The target was PixA, from Xenorhabdus.

Target sequence: MKMIDILMAIRTEDIINDYGKLSKDINKPVSLHPSVVYDKYIRILPEDEKVVSIDDVGDIVIKANVGDMIRFNGITLNNNPMYSISVLKFAPMAEKMIQEDVVKMMDLPKVEHYIKMMPVMKMDNPLDVDMQKIKSYYWMIEVNELPYHGSVRVMYYECIIGIYKEGVLQGYVAIEPGIVLDNK

Starting binder: MTEKERREDAITDLLRAANKLESELAYIRNQRERLGDSSGFTDEEVEELERELERVLRELEKVL

Predicted complex (target, then binder):
Amino acid sequence: MKMIDILMAIRTEDIINDYGKLSKDINKPVSLHPSVVYDKYIRILPEDEKVVSIDDVGDIVIKANVGDMIRFNGITLNNNPMYSISVLKFAPMAEKMIQEDVVKMMDLPKVEHYIKMMPVMKMDNPLDVDMQKIKSYYWMIEVNELPYHGSVRVMYYECIIGIYKEGVLQGYVAIEPGIVLDNK
Amino acid sequence: MTEKERREDAITDLLRAANKLESELAYIRNQRERLGDSSGFTDEEVEELERELERVLRELEKVL
Repeated sequence: MKMIDILMAIRTEDIINDYGKLSKDINKPVSLHPSVVYDKYIRILPEDEKVVSIDDVGDIVIKANVGDMIRFNGITLNNNPMYSISVLKFAPMAEKMIQEDVVKMMDLPKVEHYIKMMPVMKMDNPLDVDMQKIKSYYWMIEVNELPYHGSVRVMYYECIIGIYKEGVLQGYVAIEPGIVLDNK
Repeated sequence: MTEKERREDAITDLLRAANKLESELAYIRNQRERLGDSSGFTDEEVEELERELERVLRELEKVL
């Protein structure tokens, strides 16, 4: 069993600059342009580029084994440090599940919370640190089956991201990632 | 490779093509709702994508 970690680095200021005022209604998020999302707004940062990549269709391609855990989390990238994000929804799109074998291959995404201690240097004593207790999360998908050898299968999800500045909600955006299990 | 396996591979390929077109259309429709004429998307662009999607869906129906 292996953890396949994927970090979504979100360029929040670029999103705000391009889309303007974002929706504050979680049921009506602003959709990011699917053809450019992974070029302009969200950098997909895998632990291992040989295991995780973006293909020419624009889907996230993952070479996993049965029992592997795919873990997603997000951060802000190269933006004002006062911006933060949360991935608030990560759910399969039932209306796109035409191939029955796909539902057996990947579990429903589940959020898992964890606590991390983060050392931050003190302003008045740079050789000393404050340990900050940070509560965070990841979305986890277990791989239960693979497609037959030499094939691929795709599952589509809705992912809703909340963008905050200094703790104040700026709005919601959405992407619809396709995740391809590659058994070629 | 069995006939069933070849058929399922074709379905996967066509589903990915259809989803790409549907996602683009959904985005364009959302932008037109938000921005009206300022969205930058024309009726002709939408109609072209709709025709292309319809073609892909017809091919998908042949293998389903």

All structures here were computer models, and all effects on binding were predicted from them rather than measured.

Following Glu8Tyr, in the binder's first helix, the target was predicted to be bound better than by the starting design. Glu8 had hydrogen-bonded to PixA's Gln99 but sat near the like-charged Asp101. Tyrosine hydrogen-bonded to that aspartate and packed against it and the target's Ile98 and Tyr148. Trading repulsion for packing may have helped, although the binder's Asp9 lost its salt bridge to PixA's Arg153. This design became the parent, the best so far and the base for further mutations.

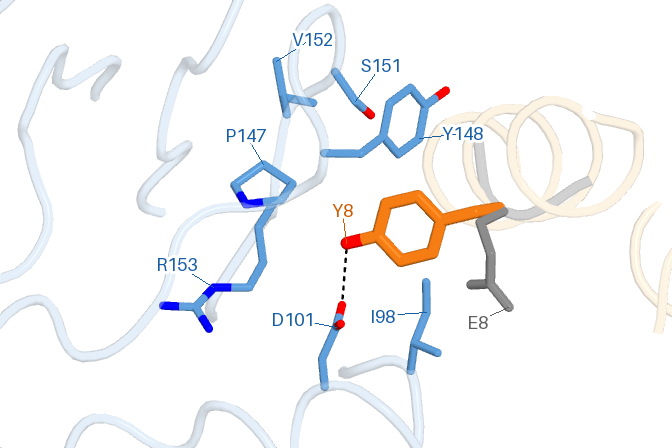
Glu8Tyr, with the old side chain in gray, the new one in orange and target residues, including Ile98, Asp101 and Tyr148, in blue. In every panel, a dashed line is a polar contact in that particular model; the text follows the consensus of the predictions, so the two can differ.

Next, Arg16Lys was examined, farther along the same helix. Predicted binding was greatly diminished, and the parent stayed. Arg16 had formed salt bridges with PixA's Asp55 and Asp59 while resting against Val57 and Val154. The lysine variant could not be placed reliably on the target. Since the charge was unchanged, arginine's longer reach and broad guanidinium group probably mattered.

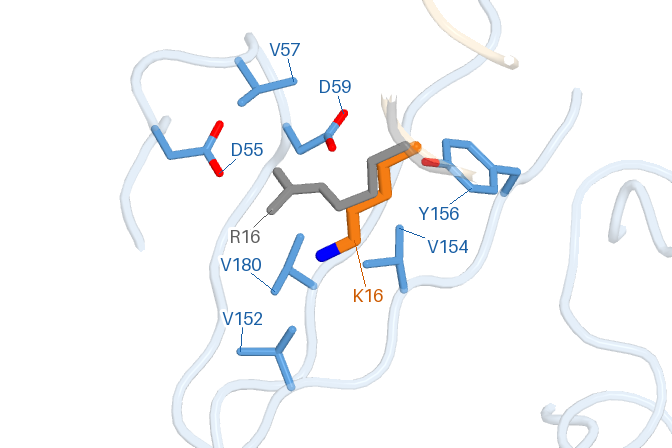
Arg16Lys laid onto the parent's pose, beside target residues Asp55, Val57, Asp59 and Val154.

The modelled interaction of the variant carrying Asp9Glu, Tyr27Phe and Arg34Ile lost much of the parent's strength, and no dependable binding arrangement emerged. In the parent, Asp9 hydrogen-bonded to PixA's Tyr148 and Ser151, and Tyr27 to PixA's Tyr19, which Arg34 only grazed. Lengthening the acid or removing the tyrosine hydroxyl could have hurt, but these first-helix mutations came together and were discarded together.

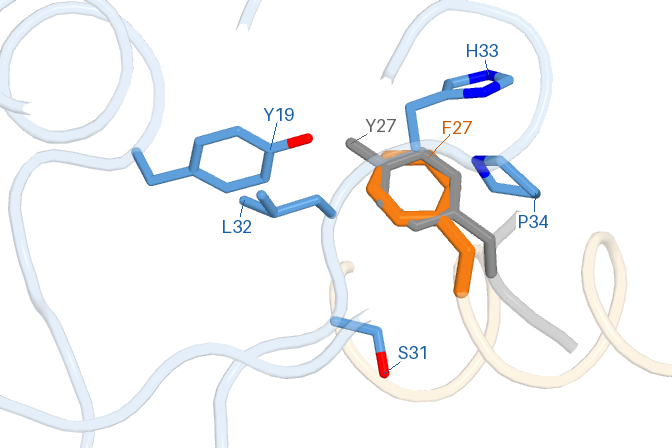
Tyr27Phe beside target residues Tyr19 and Ser31 through Pro34.

As a variant of the parent, the design with Arg16Pro, Glu24Lys and Tyr27Val was a far weaker predicted binder. It had no trustworthy placement and was dropped. Each mutation offered a possible cause: proline removed Arg16's charge and tends to break helices, lysine replaced a hydrogen-bond partner of PixA's His33 and Ser35, and valine offered much less surface than Tyr27 had laid against the target's Ser31 to Pro34 loop.

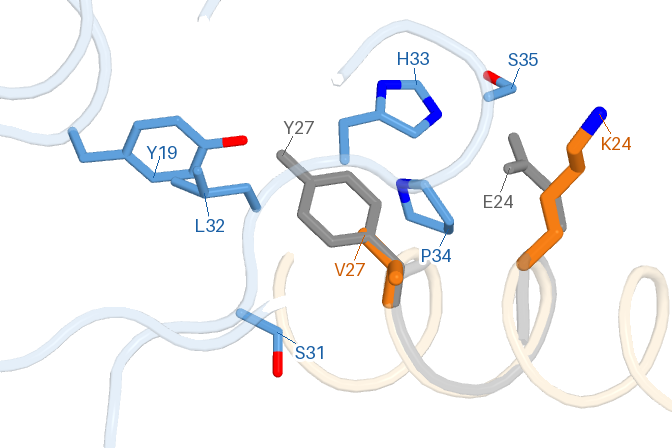
Tyr27Val and Glu24Lys laid onto the parent's pose, near target residues Tyr19 and Ser31 through Ser35.

Where Tyr8Glu, Asn19His and Ala26Arg were made, the binder's predicted affinity climbed. Asn19 had contacted PixA's Lys96 and Tyr156; histidine kept the Tyr156 packing and hydrogen-bonded to Glu95 and Glu176. Arg26 formed a salt bridge with that same Glu176, where alanine had no lasting contact. The restored Glu8 gave up tyrosine's packing and again sat near PixA's Asp101, but paired with Arg153. Engaging the acidic patch around Glu176 plausibly drove the gain, though no mutation was isolated. All three were carried into the new parent.

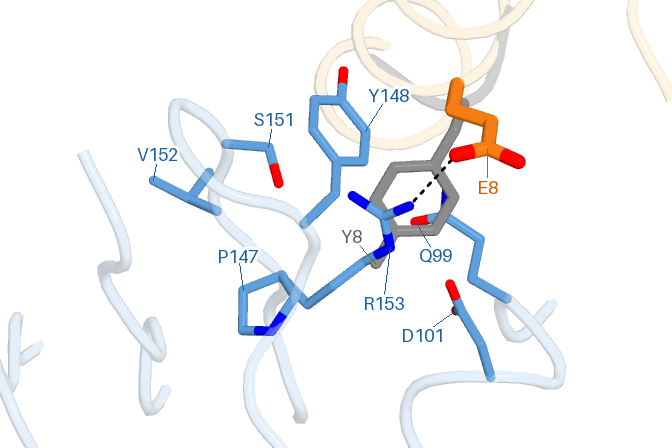
Tyr8Glu among target residues including Gln99, Asp101, Tyr148 and Arg153.

The computed effect of Arg16Leu on target engagement was a large reduction, and it was not kept. Leucine only brushed PixA's Asp59 and Tyr156, and the salt bridges to Asp55 and Asp59 disappeared. A short, greasy side chain apparently had little to offer these carboxylates.

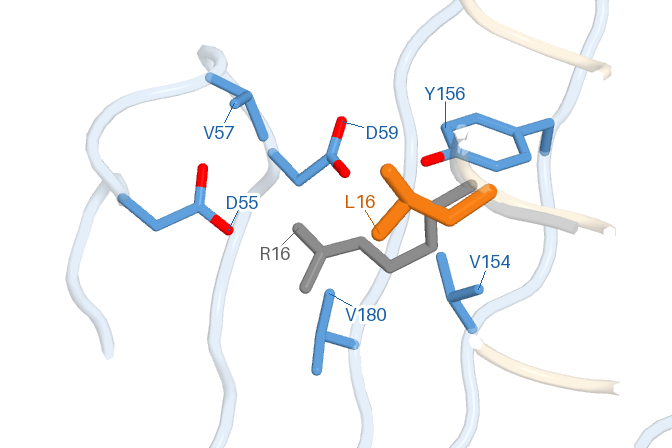
Arg16Leu near target residues Asp55, Asp59, Val154 and Tyr156.

Following Thr12Val, in the first helix, the target was predicted to be bound about as well as by the parent, which stayed. Swapping hydroxyl for methyl removed a hydrogen bond to PixA's Gln99 and added packing against Val152. These changes, along with shifts in nearby contacts, seemed to cancel out.

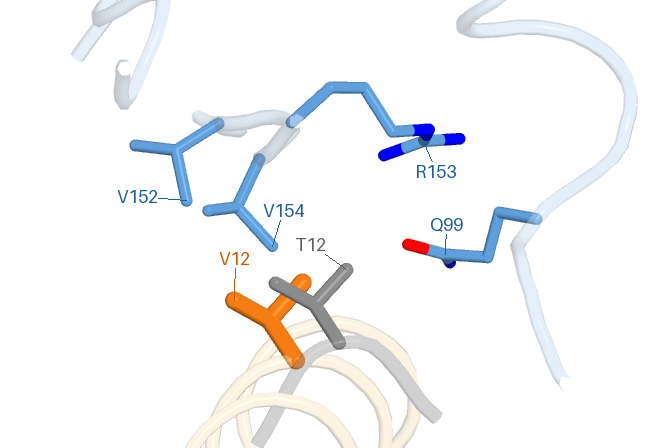
Thr12Val with target residues Gln99, Val152, Arg153 and Val154.

The neighboring mutation Ile11Glu was then examined. Modelled binding was essentially unaffected, so the parent was retained. Glutamate lay against PixA's Gln99 as isoleucine had, suggesting that this polar neighbor did not require a hydrophobic partner.

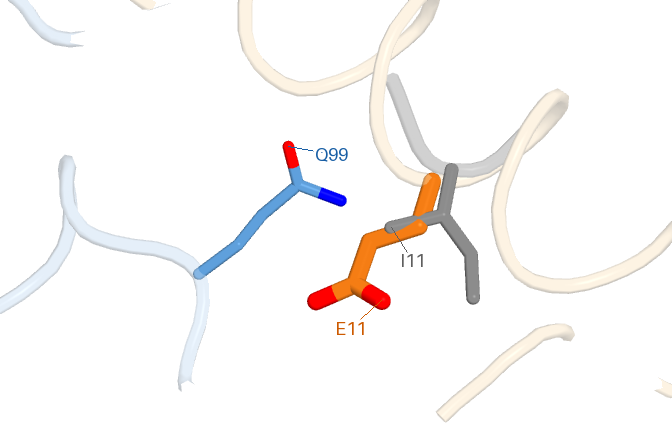
Ile11Glu beside the target's Gln99.

The predicted interaction of the Leu57Ile variant weakened sharply against the parent, and the mutation was discarded. Leu57, in the binder's second helix, had rested on PixA's Met97, whereas isoleucine made no consistent target contact. The binder's Glu8 and Ile11 also lost contacts with PixA's Gln99. Isoleucine branches close to the backbone and may have disturbed how the helices sat together, but the contacts did not explain so large a drop.

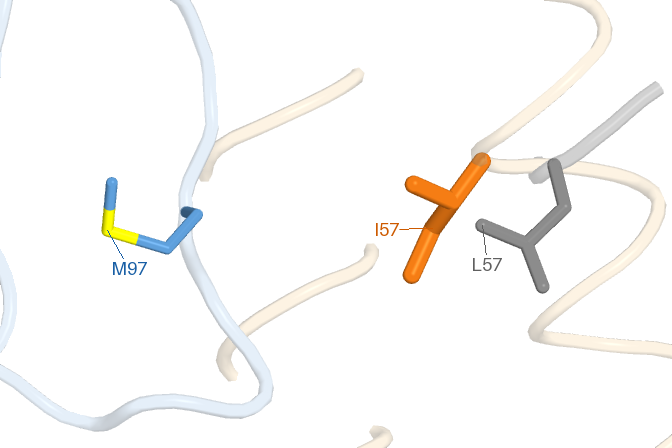
Leu57Ile beside the target's Met97.

The variant combining Ser23Ala, Ser39Met and Lys62Ala was predicted to be about as effective a binder as the parent and did not replace it. Ala23 still touched PixA's Pro34 but lacked serine's hydrogen bond to Glu176, which therefore looked dispensable. Binder positions 39, in the loop, and 62, in the second helix, had no persistent target contact before or after.

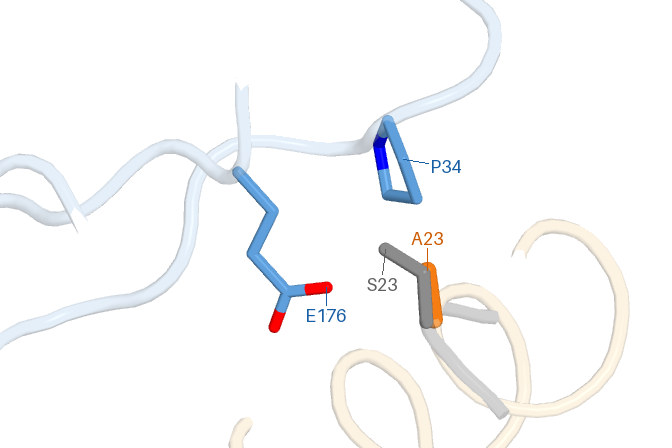
Ser23Ala with target residues Pro34 and Glu176.

Where Glu8Leu was made, computed affinity was roughly preserved, and the parent stood. Leucine only skimmed PixA's Gln99 and Arg153. It gave up the salt bridge to Arg153 but also removed the like charge near Asp101, perhaps an even trade.

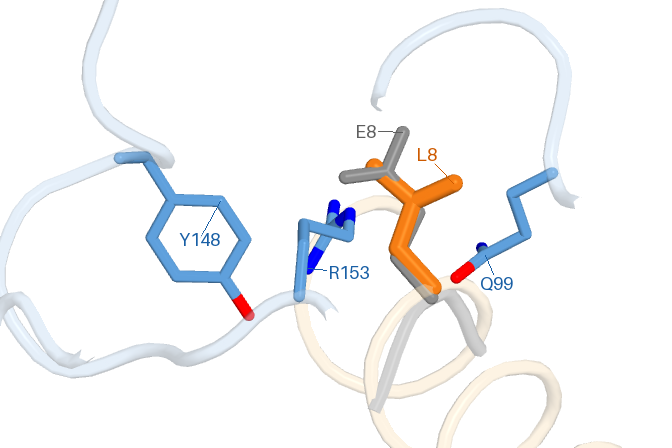
Glu8Leu with target residues Gln99, Tyr148 and Arg153.

The joint effect of Glu5Leu, Arg16Tyr and Arg26Tyr was a steep fall in predicted engagement, and none was kept. No convincing bound structure emerged. In the parent, Glu5 contacted PixA's Tyr148, while the arginines paired with Asp55, Asp59 and Glu176. Losing Arg16 could have sufficed, given the earlier single mutations there, so this said little about the other changes.

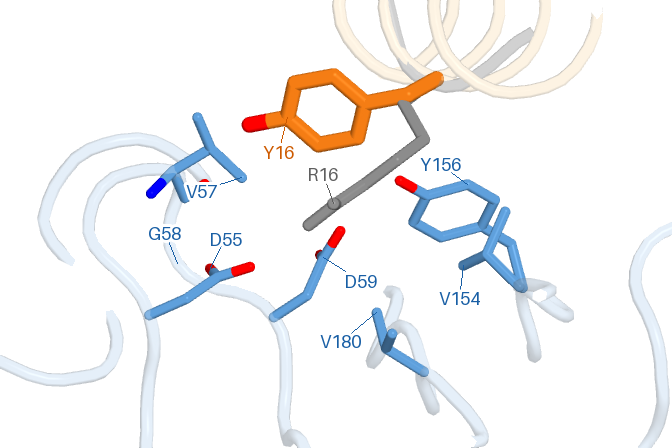
Arg16Tyr laid onto the parent's pose, near target residues Asp55, Val57, Asp59 and Val154.

Following Leu15Met, in the first helix, the target was expected to be bound about as well as before, leaving the parent in place. Methionine kept leucine's packing against PixA's Met97 and Gln99 and also reached Ile98. The flexible hydrophobic chain seemed to do the same job, with no clear benefit from its extra reach.

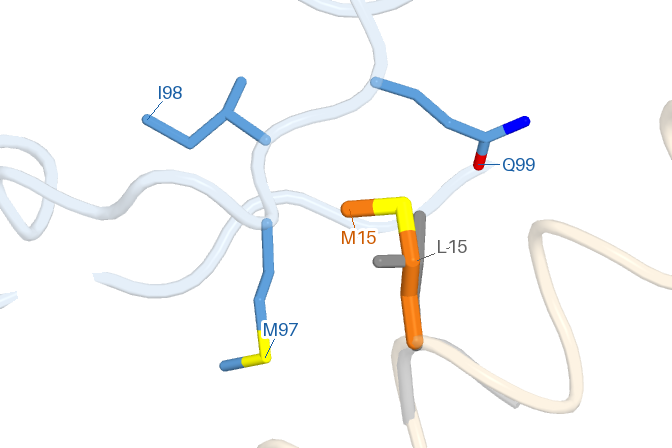
Leu15Met alongside target residues Met97, Ile98 and Gln99.

Leu57Asn was examined next. Predicted binding was largely unaffected, and the parent remained. Like isoleucine, asparagine lost the packing against PixA's Met97, yet it carried no similar penalty. That contact therefore appeared optional, and its loss alone could not account for the Leu57Ile result.

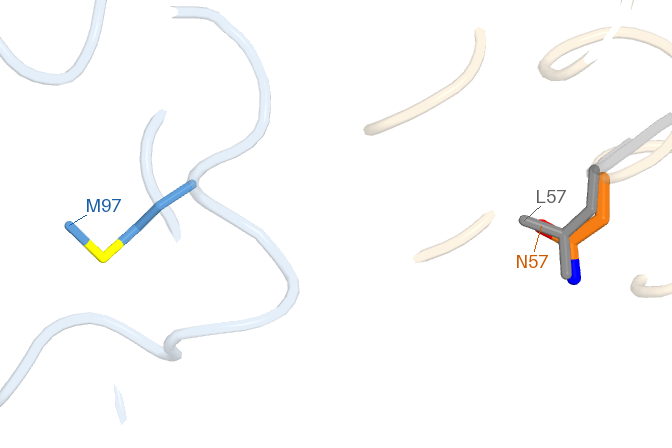
Leu57Asn beside the target's Met97.

The modelled interaction of the His19Tyr, Arg26Trp and Arg34Ile variant lost a great deal of strength, and the design was set aside. The binder's new tyrosine still hydrogen-bonded to PixA's Glu176 but not to Glu95. Tryptophan exchanged the Glu176 salt bridge for contact with PixA's Ser31, and isoleucine lost Arg34's hold on the target's Tyr19 backbone and Val30. The binder's Asn30 also lost its hydrogen bonds to the target backbone. This thinning of polar contacts was a likely cause, though no single mutation could be blamed.

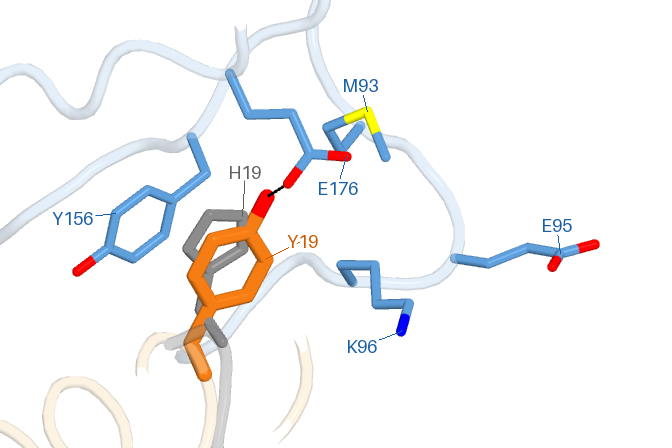
His19Tyr among target residues including Glu95, Lys96, Tyr156 and Glu176.

As a variant of the parent, the design with Leu15Met, Arg16Glu and His19Tyr was a much weaker predicted binder and went no further. Met15 lay against PixA's Ile98 and Gln99, and the new tyrosine again bonded to Glu176 but not Glu95. Glu16 put a negative charge beside the target's Asp55 and Asp59, turning attraction into repulsion. That was the likeliest cause, since Leu15Met alone had been neutral, although His19Tyr may have contributed.

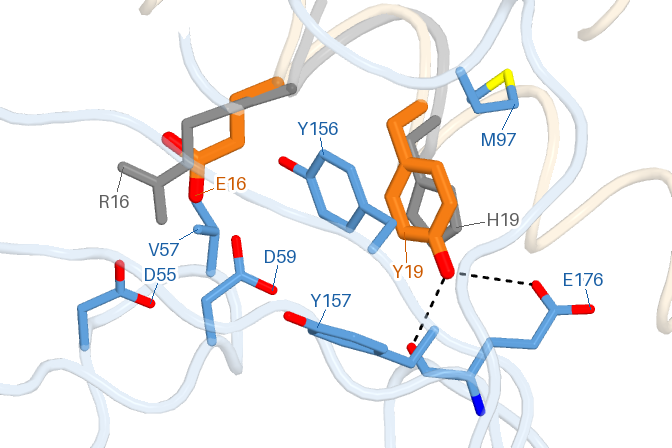
His19Tyr and Arg16Glu with target residues including Asp55, Asp59, Tyr156 and Glu176.

Where Leu15Ile was made, predicted affinity held about level, and the parent was kept. Isoleucine packed against PixA's Met97 and Gln99 just as leucine had, suggesting that this spot accepted similarly sized hydrophobic side chains of different shapes.

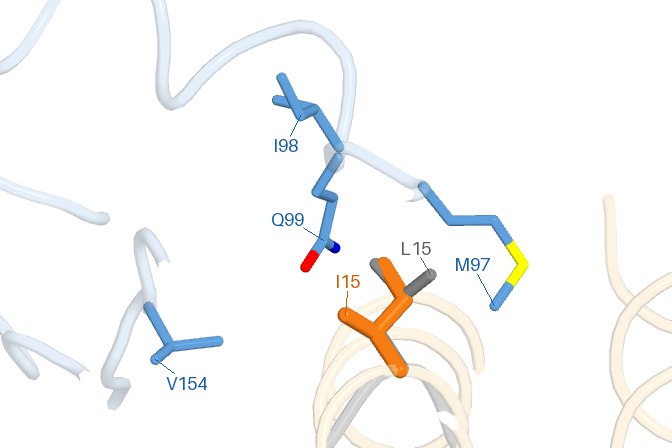
Leu15Ile with target residues Met97, Ile98, Gln99 and Val154.

The computed effect of Leu15Gly, Ser23Asn and Asn30Met was reduced engagement relative to the parent, so they were not adopted. Glycine lost the packing against PixA's Met97 and Gln99 and may have loosened the helix. Met30 still touched PixA's Ser31 but lacked asparagine's hydrogen bonds to the Pro29 and Ser31 backbone. Asn23 retained serine's contacts with the target's Pro34 and Glu176, making the other two mutations the likelier causes.

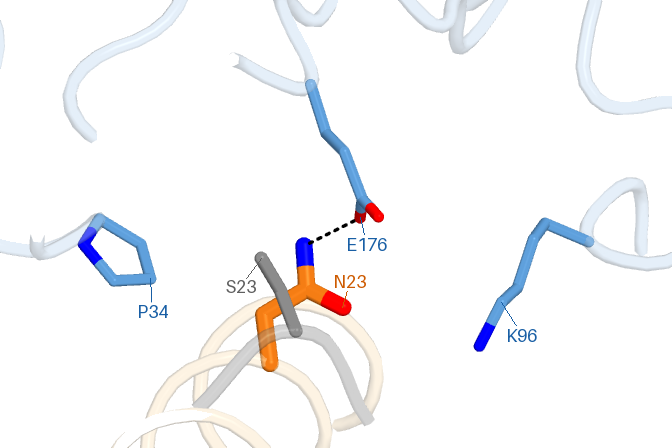
Ser23Asn with target residues Pro34, Lys96 and Glu176.

The best design overall was the one produced by Tyr8Glu, Asn19His and Ala26Arg. Because position 8 had reverted, it differed from the start only by Asn19His and Ala26Arg, and it was predicted to bind far better.

Final binder: MTEKERREDAITDLLRAAHKLESELRYIRNQRERLGDSSGFTDEEVEELERELERVLRELEKVL

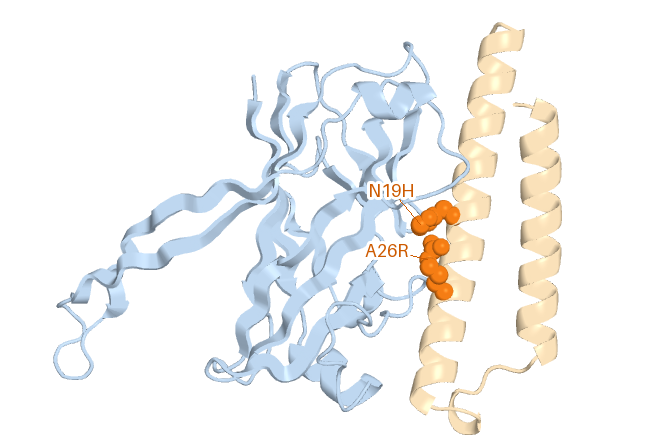
The final complex, with the target in pale blue, the binder in pale orange and side chains that differ from the start as orange spheres.

Against PixA, the predictions favored a binder whose first helix met the target's acidic patches with positive charges and hydrogen-bond donors. The clearest preference was arginine at binder position 16, facing PixA's Asp55 and Asp59: every design that replaced it fared far worse, even with lysine. His19 and Arg26, supported as a pair, suited the target's Glu95 and Glu176. Farther along, the models favored keeping aromatic Tyr27 and polar Glu24, Asn30 and Arg34 against PixA's Pro29 to Pro34 loop, though that evidence came only from combined mutations.

Binder position 15 accepted leucine, methionine or isoleucine, and positions 8, 11, 12 and 23 also allowed some variety. Tyrosine at position 8 helped the starting design but was never combined with His19 and Arg26. The predictions argued against isoleucine at position 57 and, less directly, against glycine at 15 or bulky aromatics at 19 and 26. Above all, they favored leaving Arg16 in place.